Biochemist: The target is the YmgD protein from Rhodobacterales: MLRYFSKYVVATACLFTLGGIAQADEAMDKIITTAQPFMHHSCGSVIASYGDDEAQVAEIVRLMAMVSLYNRQIDILAELPEEQDRDGLKDEFIEELEDACDDDPGMLLAGAVDLAVKETMEAFD

The starting nanobody, numbered sequentially along its chain, is: QVQLQESGGGLVQAGGSLRLSCAVSGIDISEYFMYWYRQAPGKQRELVAIIPSSNTADYADSAKGRFTISRDNTKNTVYLQMDNLKPEDTAVYYCNALDIFNQYWGQGTQVTVSS

In silico complex, binder last:
């Protein structure tokens, strides 16, 4: 009975076909590795640490969002293949993230980002 | 309309150097993870280099020490400096821009390294 591993194989294969084969292996490993030093930050502590470097904060959020999408096996280009159907995704994501962090500045930023990814994709489902 | 246009490929002898450029329009590359990938005939596309918006580059093992990715956000352009080229570096090289919700590919530029 080998089917219980098929979800992981299928998810890996989908990542291969989305951005080419290397994305499922090495590119995602680089993203996860780059994200690791930031995973301990809360919403508040990331601003305390990096708040005067707006580009760095934005990159940290993008890294965490990419990890969230990977862990949830969400393929945005497959789910919303037409570019006009992706209009507003970024604005919705930022709104959901700000809401989560405003409600609890002490929550882990990675958790707030993951919640924002979930809520954003549900709003566009 | 987003366009990624690679240039700078060509034929070069082993041990030589090339500099690839990826000129981008339609998006601000400062908000994107920028990548170089390559694909040799009959092989799968593979990562070469990544440069996040913070300009901290990372590389595939095959490229470390020989290739350098950089970006110039004021020109909206990404570069790949390739030194000490080897015949196994022969491939079509692609520029890629990725954010949370979007991914864009260039058309590619051919690099051929003769022995």
């Amino acid at each position: 009975m080998l089917r219980y591993f098929s979800k992981y194989v299928v998810a890996t294969a989908c990542l291969f076909t989305l951005g080419g084969i290397a994305q499922a292996d090495e590119a995602m490993d680089k993203i996860i590795t780059t994200a690791q030093p930031f995973m301990h930050h809360s919403c508040g502590s990331v601003i305390a640490s990096y708040g005067d470097d707006e580009a760095q904060v934005a990159e940290i959020v993008r890294l965490m969002a990419m990890v969230s999408l990977y862990n949830r096996q969400i393929d945005i280009l497959a789910e919303l293949p037409e570019e006009q159907d992706r209009d507003g995704l970024k604005d919705e994501f930022i709104e959901e993230l700000e809401d989560a962090c405003d409600d609890d500045p002490g929550m882990l930023l990675a958790g707030a980002v993951d919640l924002a990814v979930k809520e954003t994709m549900e709003a566009f489902d | 309309q987003v366009q990624l246009q690679e240039s700078g490929g060509g034929l070069v002898q082993a041990g030589g150097s090339l500099r690839l450029s990826c000129a981008v329009s339609g998006i601000d590359i400062s908000e994107y993870f920028m990548y170089w990938y390559r694909q040799a005939p009959g092989k799968q596309r593979e990562l070469v280099a990544i440069i996040p918006s913070s300009n901290t580059a990372d590389y595939a093992d095959s490229a470390k020490g020989r290739f350098t990715i950089s970006r110039d956000n004021t020109k909206n352009t990404v570069y790949l400096q390739m030194d000490n080229l080897k015949p196994e570096d022969t491939a079509v090289y692609y520029c890629n821009a990725l954010d949370i919700f979007n991914q864009y590919w260039g058309q590619g530029t051919q690099v051929t390294v003769s022995s």

Structural biologist: Every structure and binding effect we discuss is predicted, and none is measured.

Biochemist: What does F101V+Y104N do in CDR3?

Structural biologist: Binder Phe101 rests against target Ile76, Leu89, Lys90, Phe93 and Thr120, while Tyr104 hydrogen-bonds to target Glu83. The predicted effect is negative. The mutant has no reliable placement; shrinking both aromatics may remove too much contact.

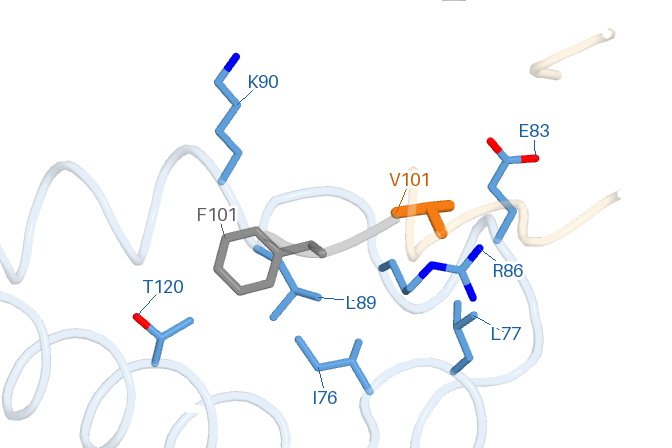
F101V, laid onto the starting pose near target Ile76, Leu89 and Lys90, with the old side chain gray, the new one orange and target residues blue. Dashes in these pictures mark polar contacts in a single prediction; some don't hold up in repeat predictions, and the text doesn't count them.

Biochemist: And F33D+I100L?

Structural biologist: Phe33 in CDR1 touches target Glu59, Arg62 and Leu63; Ile100 in CDR3 touches target Arg62, Ala65 and Phe93. This mutant is predicted to bind worse, with no dependable pose. Aspartate may be unwelcome near target Glu59, but either mutation could be responsible.

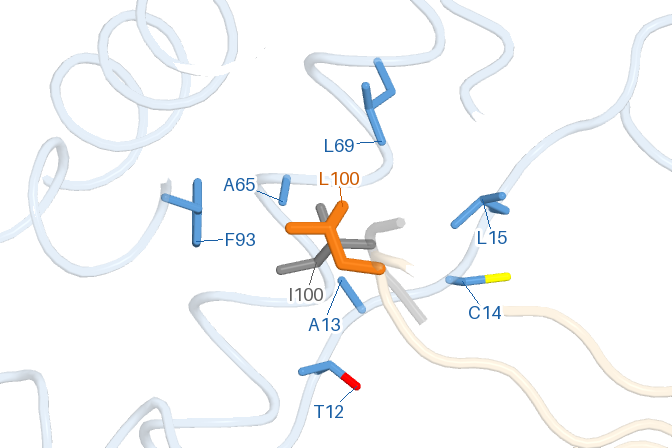
I100L with target Ala65, Leu69 and Phe93.

Biochemist: What about two positive charges, F101R+N102K?

Structural biologist: They replace Phe101, in its largely hydrophobic patch, and Asn102, which hydrogen-bonds to target Arg86. Predicted binding is worse, and the pose is uncertain. Target Arg86 and Lys90 could plausibly repel the new charges.

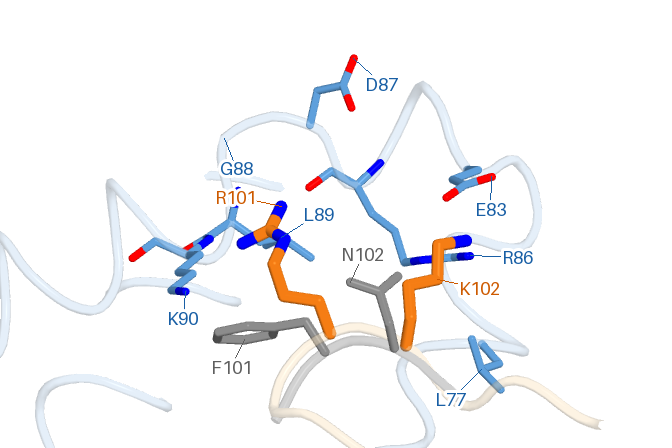
F101R+N102K, laid onto the starting pose near target Arg86, Leu89 and Lys90.

Biochemist: How does S54D+I100L fare?

Structural biologist: Ser54 in CDR2 hydrogen-bonds to target Glu59 through backbone and side chain, and Ile100 lies against target Arg62, Ala65 and Phe93. The predicted effect is negative, without a trustworthy pose. Aspartate would put acid against acid, although I100L could also contribute.

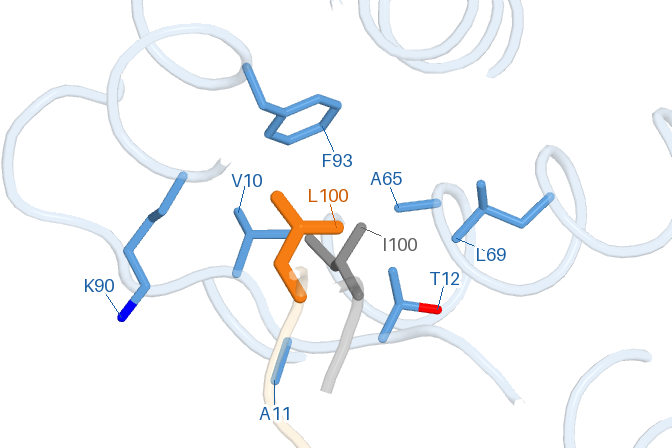
I100L with target Ala65, Lys90 and Phe93.

Biochemist: What happens with N102G+Y104R?

Structural biologist: Asn102 and Tyr104 hydrogen-bond to target Arg86 and Glu83, respectively. The pair is predicted to bind worse. No convincing arrangement emerges, so I can only suggest that glycine gives up a bond and loosens the loop.

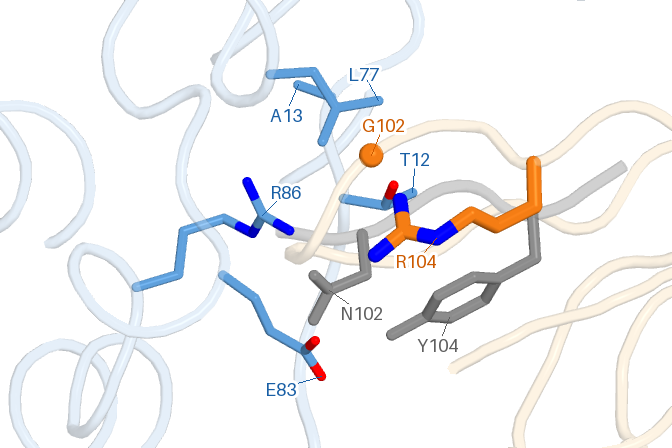
N102G+Y104R with target Leu77, Glu83 and Arg86.

Biochemist: And L98E on its own?

Structural biologist: Leu98 in CDR3 sits against target Met66. The predicted effect is strongly positive, making this the current lead. Glu98 still touches Met66, so its contacts don't explain the gain.

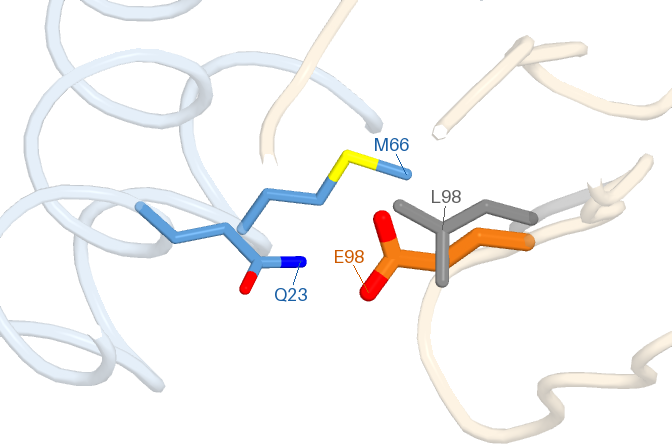
L98E with target Gln23 and Met66.

Biochemist: What does S53T+F101L do to that lead?

Structural biologist: Ser53 in CDR2 hydrogen-bonds to target Glu59 and Arg62, and Phe101 now contacts target Ile76, Leu89, Lys90 and Phe93. The mutant is predicted to bind far worse. The binder shifts, and Thr53 keeps Glu59 but loses Arg62, while binder Ser54 loses a bond to Glu59. Leu101 retains only Ile76 and Leu89, perhaps because it cannot cover the ring's area.

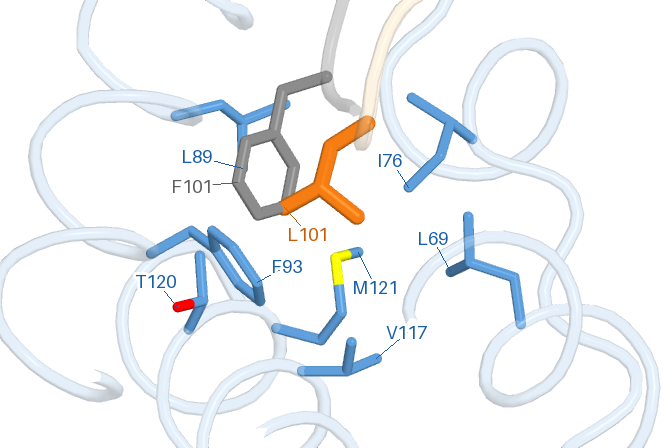
F101L with target Ile76, Leu89 and Phe93.

Biochemist: How about E98L+N102W?

Structural biologist: Glu98 touches target Met66, and Asn102 bonds to target Arg86. Here the predicted effect is strongly negative, and the placement becomes unreliable. Undoing L98E probably costs much of that, so the share due to the bulky tryptophan is unclear.

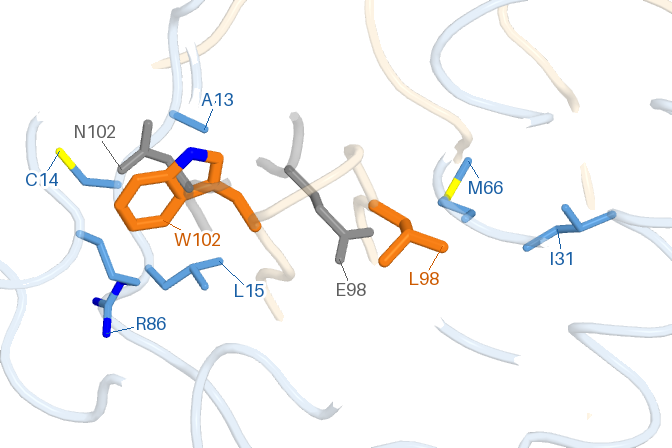
E98L+N102W with target Met66 and Arg86.

Biochemist: What comes of P52I+F101L?

Structural biologist: Pro52 in CDR2 only grazes target Glu59, while Phe101 occupies the patch around target Leu89 and Phe93. Binding is predicted to be much worse. Ile52 leans on Glu59, and Leu101 reaches target Leu69, Ile76, Leu89, Phe93 and Thr120. However, binder Ser53 loses its backbone bond to Glu59, and Tyr104 its bond to target Glu83. Plenty of neighbors need not mean a good fit.

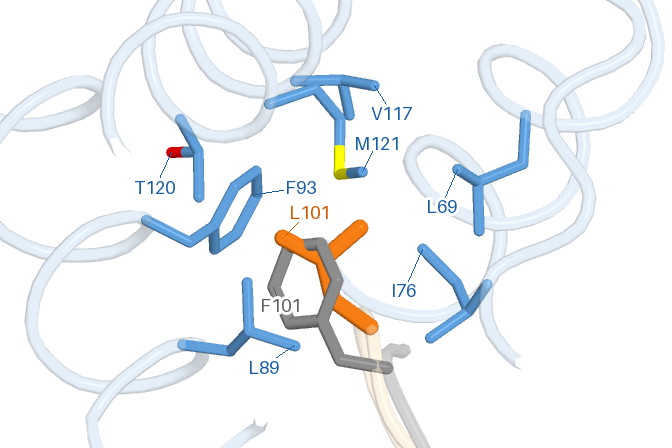
F101L with target Leu69, Ile76, Leu89 and Phe93.

Biochemist: And F101L alone?

Structural biologist: This isolates the ring that meets target Ile76, Leu89, Lys90 and Phe93. The predicted effect is strongly negative. Leu101 keeps just Leu89 and Phe93, the binder moves, and its Tyr104 lets go of target Glu83. A new salt bridge from binder Asp99 to Lys90 doesn't compensate. The broad, flat ring seems to seat CDR3, and its loss could account for both earlier F101L results.

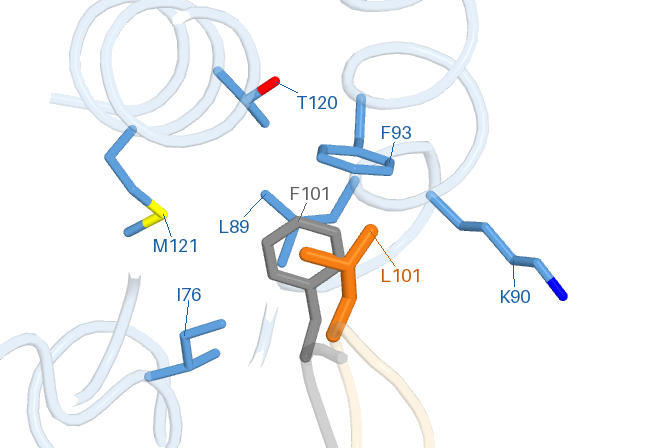
F101L with target Ile76, Leu89, Lys90 and Phe93.

Biochemist: What does Y35T change?

Structural biologist: Tyr35 in CDR1 lies against target Ala27. With threonine, the design is predicted to bind worse. Thr35 makes no lasting contact, and binder Ser54 loses its bonds to target Glu59, though Ile50 gains target Ile31. Threonine is probably too short to support this face.

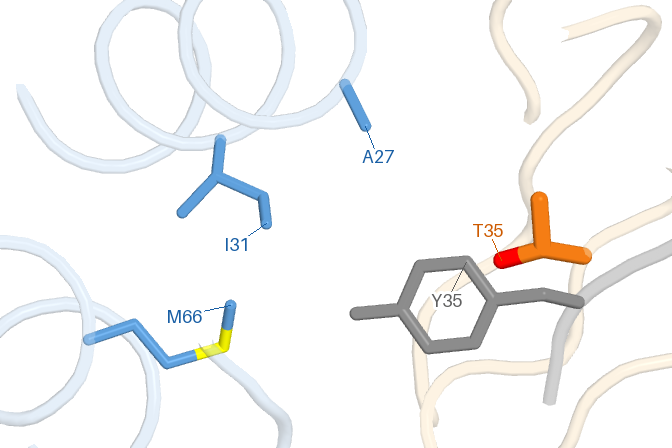
Y35T with target Ala27, Ile31 and Met66.

Biochemist: What about shortening the acid with E98D?

Structural biologist: Glu98 rests on target Met66. The predicted effect is neutral, so the current lead keeps glutamate. Asp98 also touches Met66, while binder Ile100 trades target Arg62, Ala65 and Phe93 for Met66. Acidic character may matter more than length at position 98.

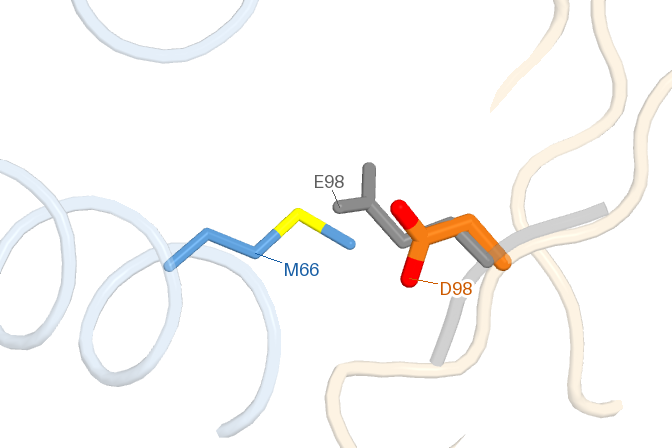
E98D with target Met66.

Biochemist: How does F33I+S53T turn out?

Structural biologist: In the current lead, Phe33 contacts target Ile31, Glu59, Leu63 and Met66, and Ser53 bonds to target Glu59 and Arg62. The predicted effect is positive, and both mutations carry forward. Ile33 settles against Arg62 and Met66, while Thr53 preserves serine's hydrogen bonds. A compact hydrophobe may fit better here, but neither mutation can take the credit alone.

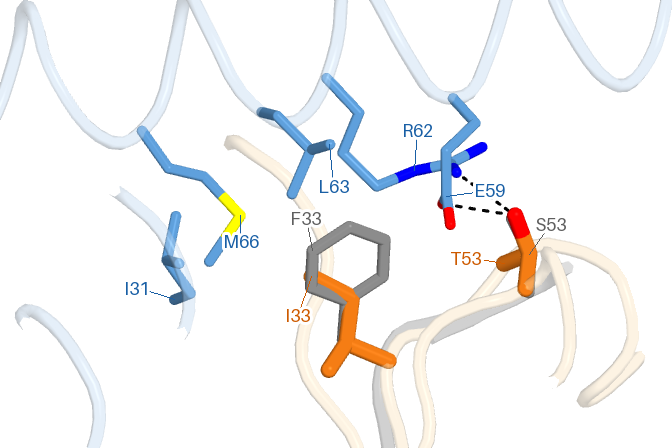
F33I+S53T with target Ile31, Glu59, Arg62 and Met66.

Biochemist: And P52I+Y59E in CDR2?

Structural biologist: Pro52 hardly reaches target Glu59, and binder Tyr59 bonds through its backbone to target Lys30. This mutant is predicted to bind better and becomes the current lead. The pose shifts, with Ile52 against target Lys30, Ile31 and Thr34, and the binder's new Glu59 keeping the backbone bond. Binder Thr56 gains Thr34, while Thr53 loses its backbone bond to target Glu59. Added packing and an acid near Lys30 could both help.

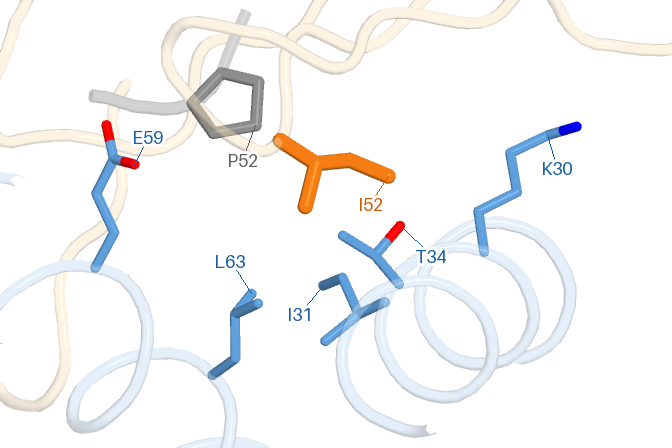
P52I with target Lys30, Ile31 and Thr34.

Biochemist: What does Y32F do?

Structural biologist: Tyr32 in CDR1 just brushes target Val10 and Arg62. Predicted binding is essentially unchanged, and the current lead stays. Phe32 has no persistent contact, suggesting the hydroxyl contributes little.

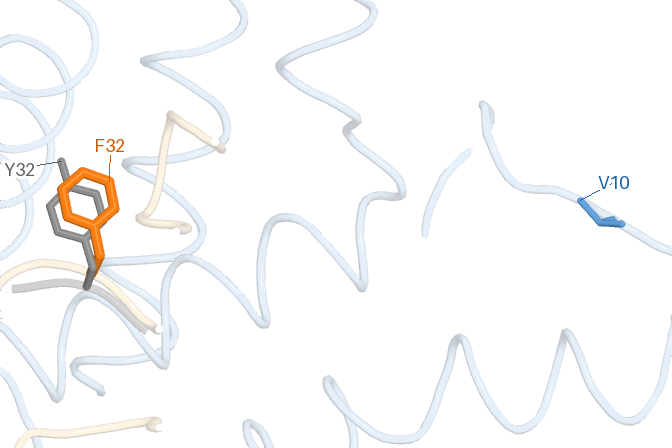
Y32F with target Val10.

Biochemist: And Y104L?

Structural biologist: Tyr104 hydrogen-bonds to target Glu83. The predicted effect is about neutral, so tyrosine remains. Leu104 makes no steady contact, but the binder shifts and its Asp99 forms salt bridges with target Arg62 and Lys90, which may offset the lost bond.

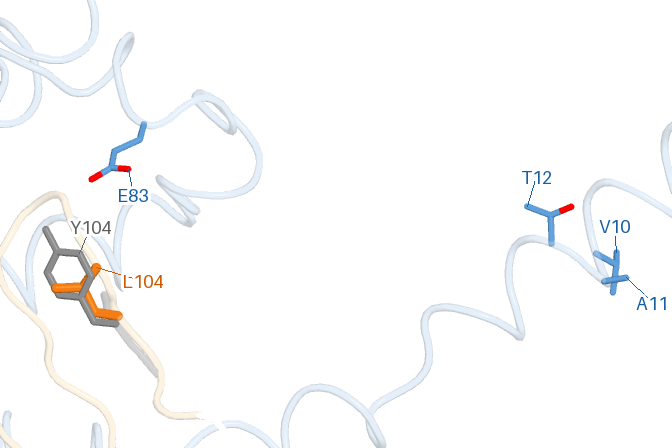
Y104L with target Val10, Thr12 and Glu83.

Biochemist: Which design is best overall?

Structural biologist: The one carrying F33I+P52I+S53T+Y59E+L98E, which has a confidently modelled interface and is predicted to bind far better than the start: QVQLQESGGGLVQAGGSLRLSCAVSGIDISEYIMYWYRQAPGKQRELVAIIITSNTADEADSAKGRFTISRDNTKNTVYLQMDNLKPEDTAVYYCNAEDIFNQYWGQGTQVTVSS

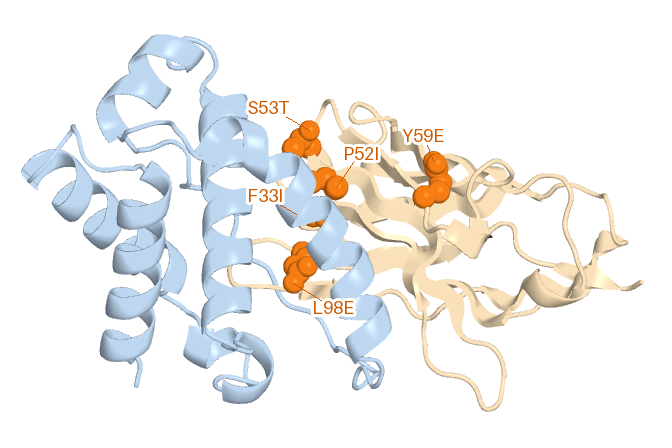
The whole final complex, with the target pale blue, the binder pale orange and side chains that differ from the start as orange spheres.

Biochemist: So what does this target want from a binder?

Structural biologist: In CDR3, the predictions favor phenylalanine at 101, against target Ile76, Leu89, Lys90, Phe93 and Thr120, and an acid at 98, beside target Met66. The best design also keeps Ile100 against target Arg62, Ala65 and Phe93, and Asn102 bonded to target Arg86, though neither was changed alone.

In CDR1 and CDR2, they favor Tyr35 over target Ala27 and, as pairs, Ile33 with Thr53 and Ile52 with binder Glu59. The isoleucines supply hydrophobic contact around target Ile31, the small hydroxyl residues at 53 and 54 meet target Glu59, and binder Asp58 forms a salt bridge with target Lys30. Positions 32 and 104 look more tolerant.

The predictions argue against leucine at 98 or 101 and against shortening Tyr35. More tentatively, since the evidence comes from paired mutations, they disfavor aspartate at 33 or 54, near target Glu59, and positive charges at 101 and 102, near target Arg86 and Lys90.